# Fitting an antibody to a winged helix-turn-helix domain

A protein surface that mixes charged and hydrophobic side chains poses a chemical problem: a binder must cover the greasy patches without stranding charges away from water. The target here, an ArnR1-like winged helix-turn-helix domain-containing protein from Alphaproteobacteria, presented such a surface to an antibody Fv.

Target sequence: MEDRFSIADRYILTMRIIQPARVQDVLRAYAEMWDVKEDDRLKDVIYSLHEKMREDGLLVDVRKGTYLLTAKGMEIAARFIKEREIDNRRLFLMKRQRRLYQ

Starting antibody: VH: QVQLVQSGAEVKKPGASVKVSCKASGYTFTNGDISWVRQAPGQGIEWMGWISAALGFTNYAQKVQGRVTMTTDRSTSTAYMDLRSLRSDDTAVYYCAREVYIFSSSTGSYILLDVWGQGTTVTVSS VL: DVVMTQSPLSLPVTLGQPASISCRSSQSLLSKYGNNRLNWFQQRPGQSPRRLIYKVSNRASGVPDRFSGSGSGTDFTLKISRVEAEDVGFYYCMQSLFLPPTFGGGTKVEIK

Structure prediction before any mutation:
């Protein structure tokens, strides 16, 4: 079985996994989760996408610079991934991040 | 069946504008992104930019930044590419393609342009 | 941007004989998780490009097994074990590790 994700889906799923999070945390986790190069071009894309998500009511800040998905954002995330699968993906990401920061 | 159908060929003079349409069918339009590429005669394929169907967010290649506008109409599942201030070196076949990230438990993950439109020939001549 | 260089630019082949196309990138396409992000597309005369191979060696659905890909890092190869008439056209490599994705200049395969 083959899953297909737009960039919007990938951002929302990344935030769903790591929230609450700052945009720099989303950038790092996105690069890890989707196996793309974390560079200045990706940073520009993710930061711009983050602002678009805020404008569209998909993110709410819970303290300065730290965000969660709104109810609208959570509904979109739920289309793609069950709660059980979220735990599996969270574990996967934690293992990759530990490798990079040790 | 996933399909992208583009508007017909265009002949333009230098300085004019062209707007190419790309109608999607066979999938939920917001589940993928649309990339635009072009291929000049006897040349390779050049990426021009891309638009998120879900958000309307765009990212353009530096070479065409300032001359291109990409939009979508979600109600008709159609993407548009508007290229302004045309020059003779803009003569090319313009393609839209669905850009997706593919995940498969057996093959892993990758990014690709998995479905392409039929192409739209734009000729710029004086 | 990552520069993709293909060779040869033109490849006349005899029906039933093998064909080999080279693609070289200006930067390594090996991701930190061991995946080379190199793709191949086929463009038959008068048609749009279609997906042929992804991640170096994985054939897309409906692609015959006479097509195979190999390589790592910066050097990649597409092979057709026995060329058939329907294989004429252009072949392009594309990298998808760096933004923007970039294509090779193409290789024209034709029957001599």
């Amino acid at each position: 079985m083959e899953d297909r994700f737009s960039i919007a889906d990938r951002y929302i799923l990344t935030m769903r996994i790591i929230q609450p999070a700052r945009v720099q945390d989303v950038l790092r986790a996105y690069a890890e989760m989707w196996d793309v190069k974390e560079d200045d071009r990706l940073k520009d894309v993710i930061y711009s996408l983050h602002e678009k998500m805020r404008e569209d009511g998909l993110l709410v800040d819970v303290r300065k610079g730290t965000y969660l998905l709104t109810a609208k954002g959570m509904e979109i995330a739920a289309r793609f991934i069950k709660e059980r699968e979220i735990d599996n993906r969270r574990l996967f990401l934690m293992k990759r991040q530990r490798r990079l920061y040790q | 069946q996933v399909q992208l159908v583009q508007s017909g060929a265009e002949v333009k003079k230098p300085g004019a504008s062209v707007k190419v349409s790309c109608k999607a069918s066979g999938y939920t339009f917001t589940n993928g992104d649309i990339s635009w590429v072009r291929q000049a005669p006897g040349q390779g394929i050049e990426w021009m930019g891309w638009i998120s169907a879900a958000l309307g967010f765009t990212n353009y290649a530096q070479k065409v930044q300032g001359r291109v506008t990409m939009t979508t109409d979600r109600s008709t599942s159609t993407a548009y590419m508007d290229l302004r201030s045309l020059r003779s070196d803009d003569t090319a076949v313009y393609y839209c393609a669905r850009e997706v990230y593919i995940f498969s438990s057996s093959t892993g993950s990758y990014i690709l342009l998995d479905v392409w439109g039929q192409g739209t020939t734009v000729t710029v001549s004086s | 941007d990552v520069v993709m260089t293909q060779s040869p630019l033109s490849l006349p082949v005899t029906l039933g004989q093998p064909a080999s196309i080279s693609c070289r990138s200006s930067q390594s396409l090996l991701s930190k998780y061991g995946n080379n992000r190199l793709n191949w597309f086929q463009q038959r005369p008068g048609q749009s490009p279609r997906r042929l191979i992804y991640k170096v060696s994985n054939r897309a659905s409906g692609v015959p097994d006479r097509f195979s890909g190999s390589g790592s890092g910066t050097d990649f190869t597409l092979k057709i074990s026995r060329v058939e008439a329907e294989d004429v056209g252009f072949y392009y490599c594309m990298q998808s590790l760096f933004l923007p994705p970039t294509f090779g200049g193409g290789t024209k395969v034709e029957i001599k």

Numbering runs sequentially along each chain, not by an antibody scheme. All structures and binding changes were computed predictions, not experimental observations. Each mutant was built on and compared with the current lead, the best design up to that point.

## Heavy-chain L55Y

Heavy-chain Leu55, in CDR-H2, rested against target Ala8, Lys52 and Met53. Tyrosine greatly reduced predicted binding, and the starting design stayed. The mutant could not be placed reliably; perhaps the ring was too bulky for this helical surface.

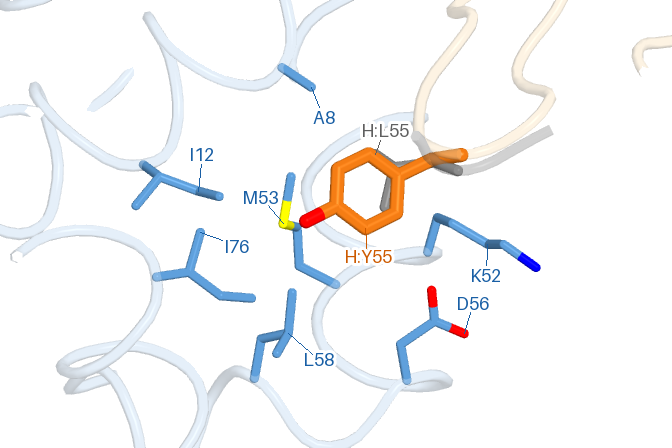
Heavy-chain L55Y near target Ala8, Lys52 and Met53, with the old side chain gray, the new one orange and target residues blue. In every panel, a dashed line is a polar contact in that particular model; the description keeps to bonds found in a majority of the models.

## Heavy-chain Y101F and light-chain K32R

Heavy-chain Tyr101, in CDR-H3, touched target Phe5, Arg10 and Trp34, hydrogen-bonding to the Phe5 and Trp34 backbones. Light-chain Lys32 formed a salt bridge with target Glu32. Predicted affinity increased, making this mutant the current lead.

Phe101 kept the backbone bond to Phe5, lost the bond to Trp34 and reached target Val36, while Arg32 preserved the salt bridge. A less polar ring may have suited these largely hydrophobic neighbors, but neither substitution was tested alone.

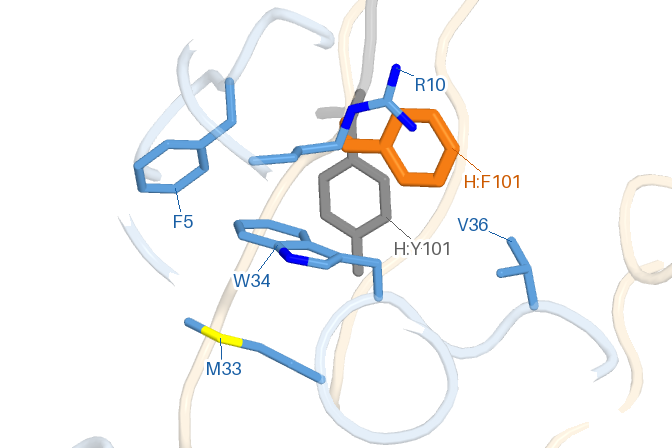
Heavy-chain Y101F among target Phe5, Arg10, Trp34 and Val36.

## Heavy-chain D33Y and W50F

Heavy-chain Asp33 hydrogen-bonded to the backbone of target Ile7 and paired with target Arg10, while heavy-chain Trp50 lay against Ile7. Predicted binding fell sharply, and the pair was dropped. No dependable structure emerged, but losing the carboxylate or shrinking the ring could have undermined this patch.

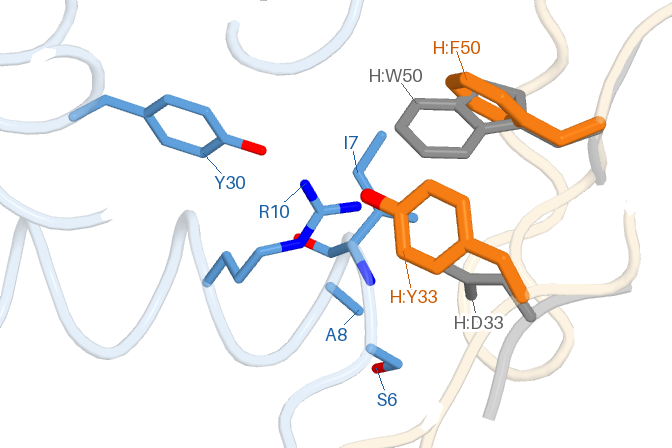
Heavy-chain D33Y and W50F, overlaid on the earlier pose near target Ser6, Ile7 and Arg10.

## Heavy-chain L55D and R98S

Heavy-chain Leu55 contacted target Ala8 and Met53, and heavy-chain Arg98 sat near the like-charged target Arg4. The substitutions were expected to reduce affinity greatly and were discarded. The binding geometry was uncertain. Placing a charge against nonpolar residues may have cost more than any relief of repulsion gained.

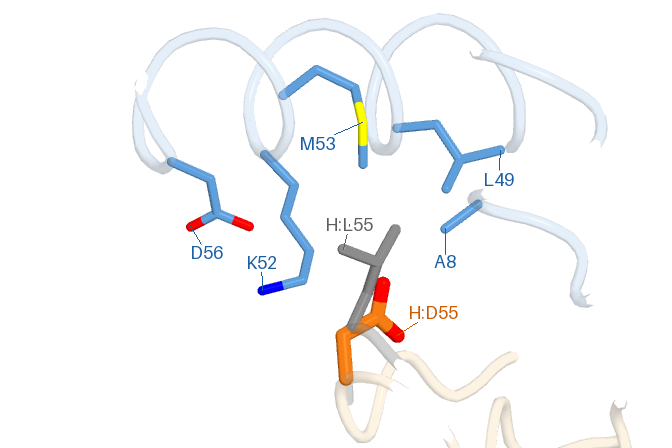
Heavy-chain L55D beside target Ala8, Lys52 and Met53.

## Heavy-chain R98G and light-chain L97N

Heavy-chain Arg98, near target Arg4, was replaced along with light-chain Leu97, which touched target Val36 and shared a backbone hydrogen bond with target Lys37. Predicted affinity decreased steeply, so the current lead stood. With no trustworthy pose, a CDR-H3 loosened by glycine and lost hydrophobic contact in CDR-L3 both remained possible causes.

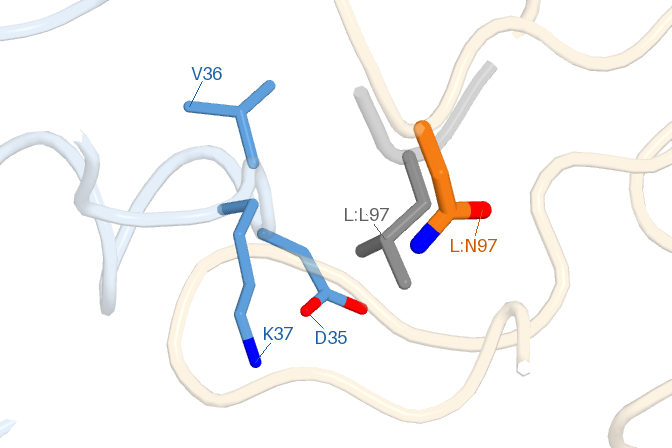
Light-chain L97N, overlaid on the earlier pose near target Asp35, Val36 and Lys37.

## Heavy-chain F57L and light-chain F98Q

Heavy-chain Phe57, in CDR-H2, covered target Ile7, Val45, Ser48 and Leu49; light-chain Phe98 leaned on target Lys37. Predicted binding was much reduced, and neither substitution was kept. The new contacts were unresolved, though glutamine may have replaced a ring poorly against lysine's hydrocarbon stem.

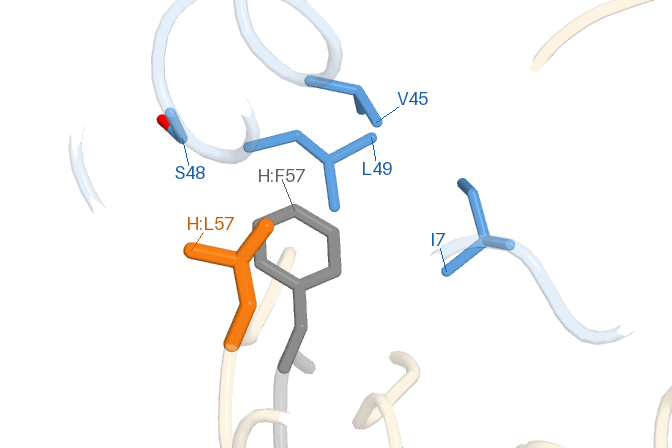
Heavy-chain F57L near target Ile7, Val45, Ser48 and Leu49.

## Heavy-chain F101D and light-chain P100R

Heavy-chain Phe101 nestled among target Arg10, Trp34 and Val36, and light-chain Pro100 met target Arg41. A large decrease in predicted affinity ruled this mutant out. It lacked a convincing pose, but aspartate plausibly sacrificed hydrophobic packing, and arginine may have repelled Arg41.

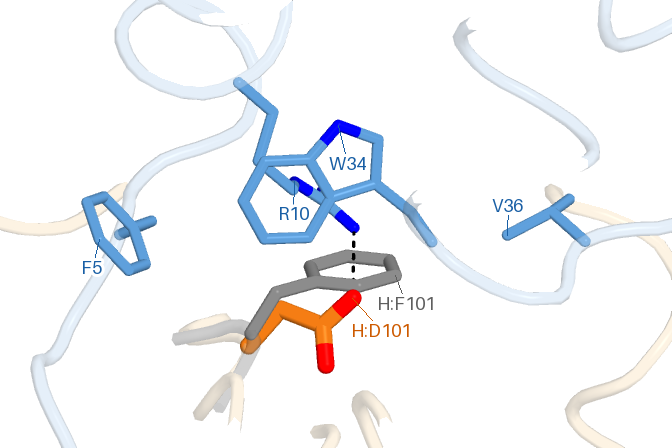
Heavy-chain F101D among target Phe5, Arg10, Trp34 and Val36.

## Heavy-chain S109F and light-chain F98W

Heavy-chain Ser109 hydrogen-bonded to the backbone of target Trp34, while light-chain Phe98 contacted target Lys37. Enlarging both was expected to reduce affinity severely, and the current lead held. The complex could not be modelled with confidence; crowding or the missing serine hydroxyl might have been responsible.

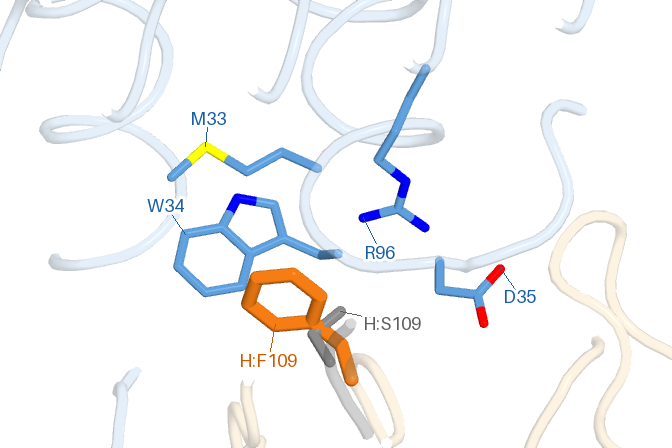
Heavy-chain S109F near target Met33, Trp34 and Asp35.

## Heavy-chain S105L and light-chain L97Q

Heavy-chain Ser105 only grazed target Phe92, whereas light-chain Leu97 engaged target Val36 and Lys37. Predicted binding was greatly reduced, and the mutant was set aside. Its placement was unclear. Both polar replacements of Leu97 had fared badly, hinting that Val36 needed a nonpolar partner, although each came with another substitution.

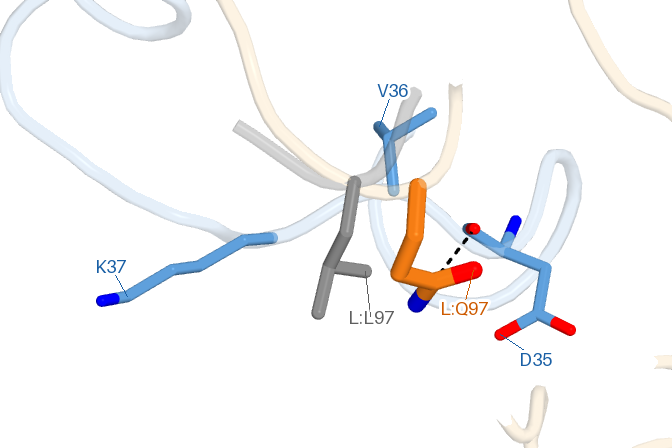
Light-chain L97Q beside target Asp35, Val36 and Lys37.

## Heavy-chain F57V

Valine replaced the heavy-chain Phe57 ring that spanned target Ile7, Val45, Ser48 and Leu49. Predicted binding improved, and this became the current lead.

Val57 touched target Ser48, Leu49 and Lys52, while heavy-chain Trp50 and Asn59 gained contact with Val45. The compact side chain probably let its neighbors settle against the helix. A ring was evidently dispensable here, so the earlier F57L result may have reflected leucine's shape or the accompanying light-chain F98Q.

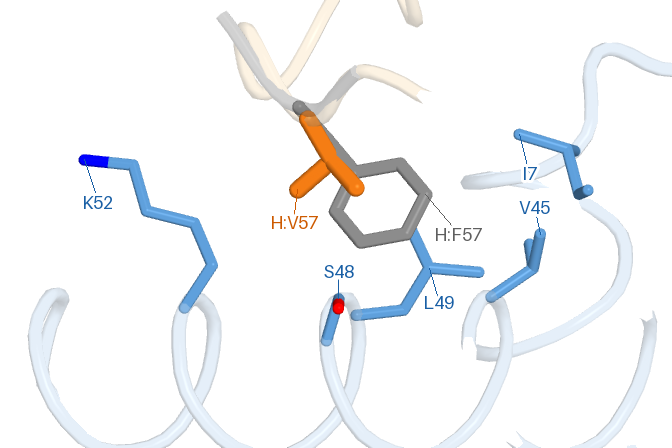
Heavy-chain F57V near target Val45, Ser48, Leu49 and Lys52.

## Heavy-chain F101I and F103L

Heavy-chain Phe101 and Phe103 paired backbone to backbone with target Phe5 and Asp3, respectively, and both pressed against Phe5. Predicted affinity decreased, so both rings stayed. The backbone bonds survived and Leu103 still touched Phe5, but Ile101 lost that packing, suggesting that a ring filled position 101 better.

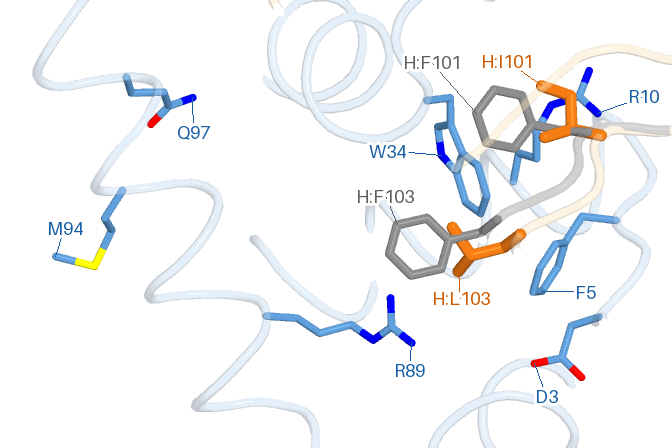
Heavy-chain F101I and F103L near target Asp3, Phe5, Arg10 and Trp34.

## Heavy-chain V100P and light-chain Y33K

Heavy-chain Val100 brushed target Arg4 and Phe5. Light-chain Tyr33 lay across target Glu32 and Asp35, hydrogen-bonding to the Glu32 backbone. The pair reduced predicted binding drastically and was abandoned. No reliable arrangement was found; proline may have distorted CDR-H3, or lysine failed to replace the ring's packing despite the nearby acids.

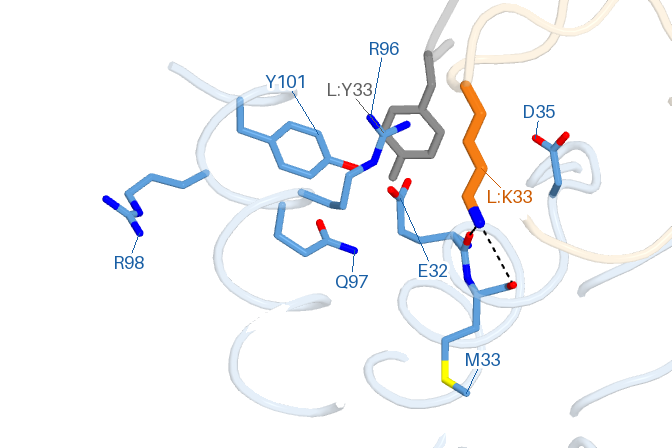
Light-chain Y33K near target Glu32, Asp35 and Arg96.

## Heavy-chain F103W and light-chain R32S

Heavy-chain Phe103 contacted target Asp3 and Phe5, and light-chain Arg32 touched target Ala31 and Glu32. Predicted binding was essentially unchanged, and the current lead was retained. Trp103 kept the old contacts, while Ser32 hydrogen-bonded to target Arg96 instead. Either both substitutions were tolerated or their effects cancelled.

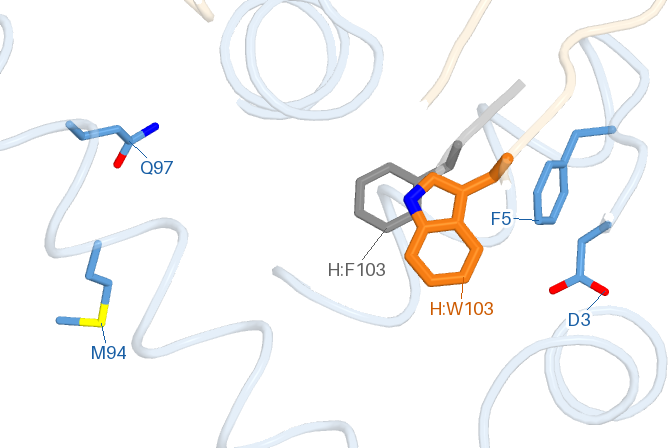
Heavy-chain F103W near target Asp3, Phe5 and Met94.

## Heavy-chain N31D and F103W

Heavy-chain Asn31, in CDR-H1, shared a backbone hydrogen bond with target Ser6, and heavy-chain Phe103 adjoined target Asp3 and Phe5. These substitutions were expected to enhance affinity, and both entered the current lead.

Asp31 exchanged the Ser6 bond for a salt bridge with target Arg84. Trp103 held its backbone bond to Asp3 but now lay against target Arg90. The new charge pair was a plausible contributor, though N31D was never tested alone.

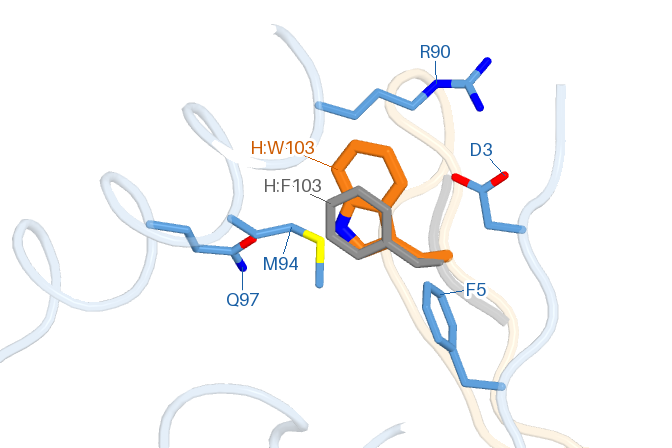
Heavy-chain F103W near target Asp3, Phe5 and Arg90.

## Light-chain S31K

Light-chain Ser31, in CDR-L1, hydrogen-bonded to target Asp35. With lysine, predicted affinity decreased, so serine stayed. Lys31 lost that bond and sat near target Arg96, while light-chain Arg32 and Tyr33 lost interactions with target Glu32. Charge repulsion probably unsettled the loop.

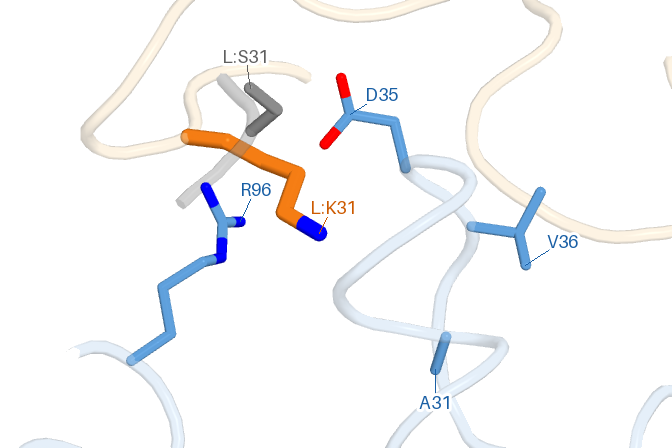
Light-chain S31K near target Asp35 and Arg96, with the old binder overlaid on the new pose.

## What this target wants from a binder

The best design carried heavy-chain N31D, F57V, Y101F and F103W with light-chain K32R. Its predicted binding was greatly improved over the start, although its interface was modelled with only moderate confidence.

Final antibody: VH: QVQLVQSGAEVKKPGASVKVSCKASGYTFTDGDISWVRQAPGQGIEWMGWISAALGVTNYAQKVQGRVTMTTDRSTSTAYMDLRSLRSDDTAVYYCAREVFIWSSSTGSYILLDVWGQGTTVTVSS VL: DVVMTQSPLSLPVTLGQPASISCRSSQSLLSRYGNNRLNWFQQRPGQSPRRLIYKVSNRASGVPDRFSGSGSGTDFTLKISRVEAEDVGFYYCMQSLFLPPTFGGGTKVEIK

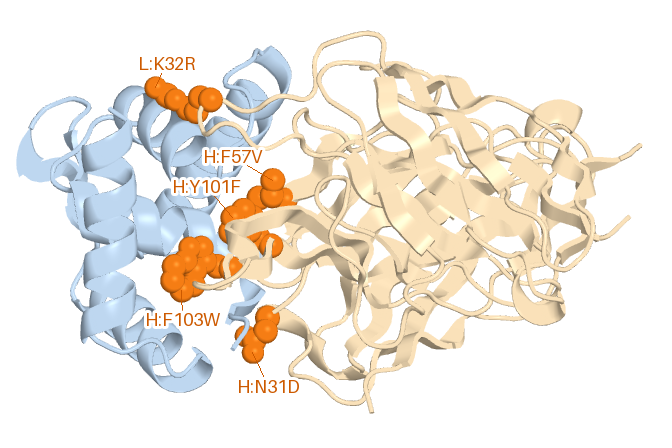
The final complex, with the target pale blue, the binder pale orange and side chains that differ from the start as orange spheres.

In the heavy chain, the predictions favored a CDR-H3 backbone paired with target Asp3 and Phe5, bearing aromatic side chains at 101 and 103. They also favored leucine at 55 and compact valine at 57 against the helical surface, Asp33 and Trp50 beside target Ile7, and an acid at 31 facing target Arg84.

In the light chain, they favored a small hydrogen-bonding residue at 31 for target Asp35, Arg32 and Tyr33 against target Glu32, and nonpolar residues from 97 to 100.

The clearest things to avoid were tyrosine at heavy-chain 55 and lysine at light-chain 31. Paired substitutions argued more tentatively against making hydrophobic contacts polar, or removing heavy-chain Arg98 merely because it faced a like charge.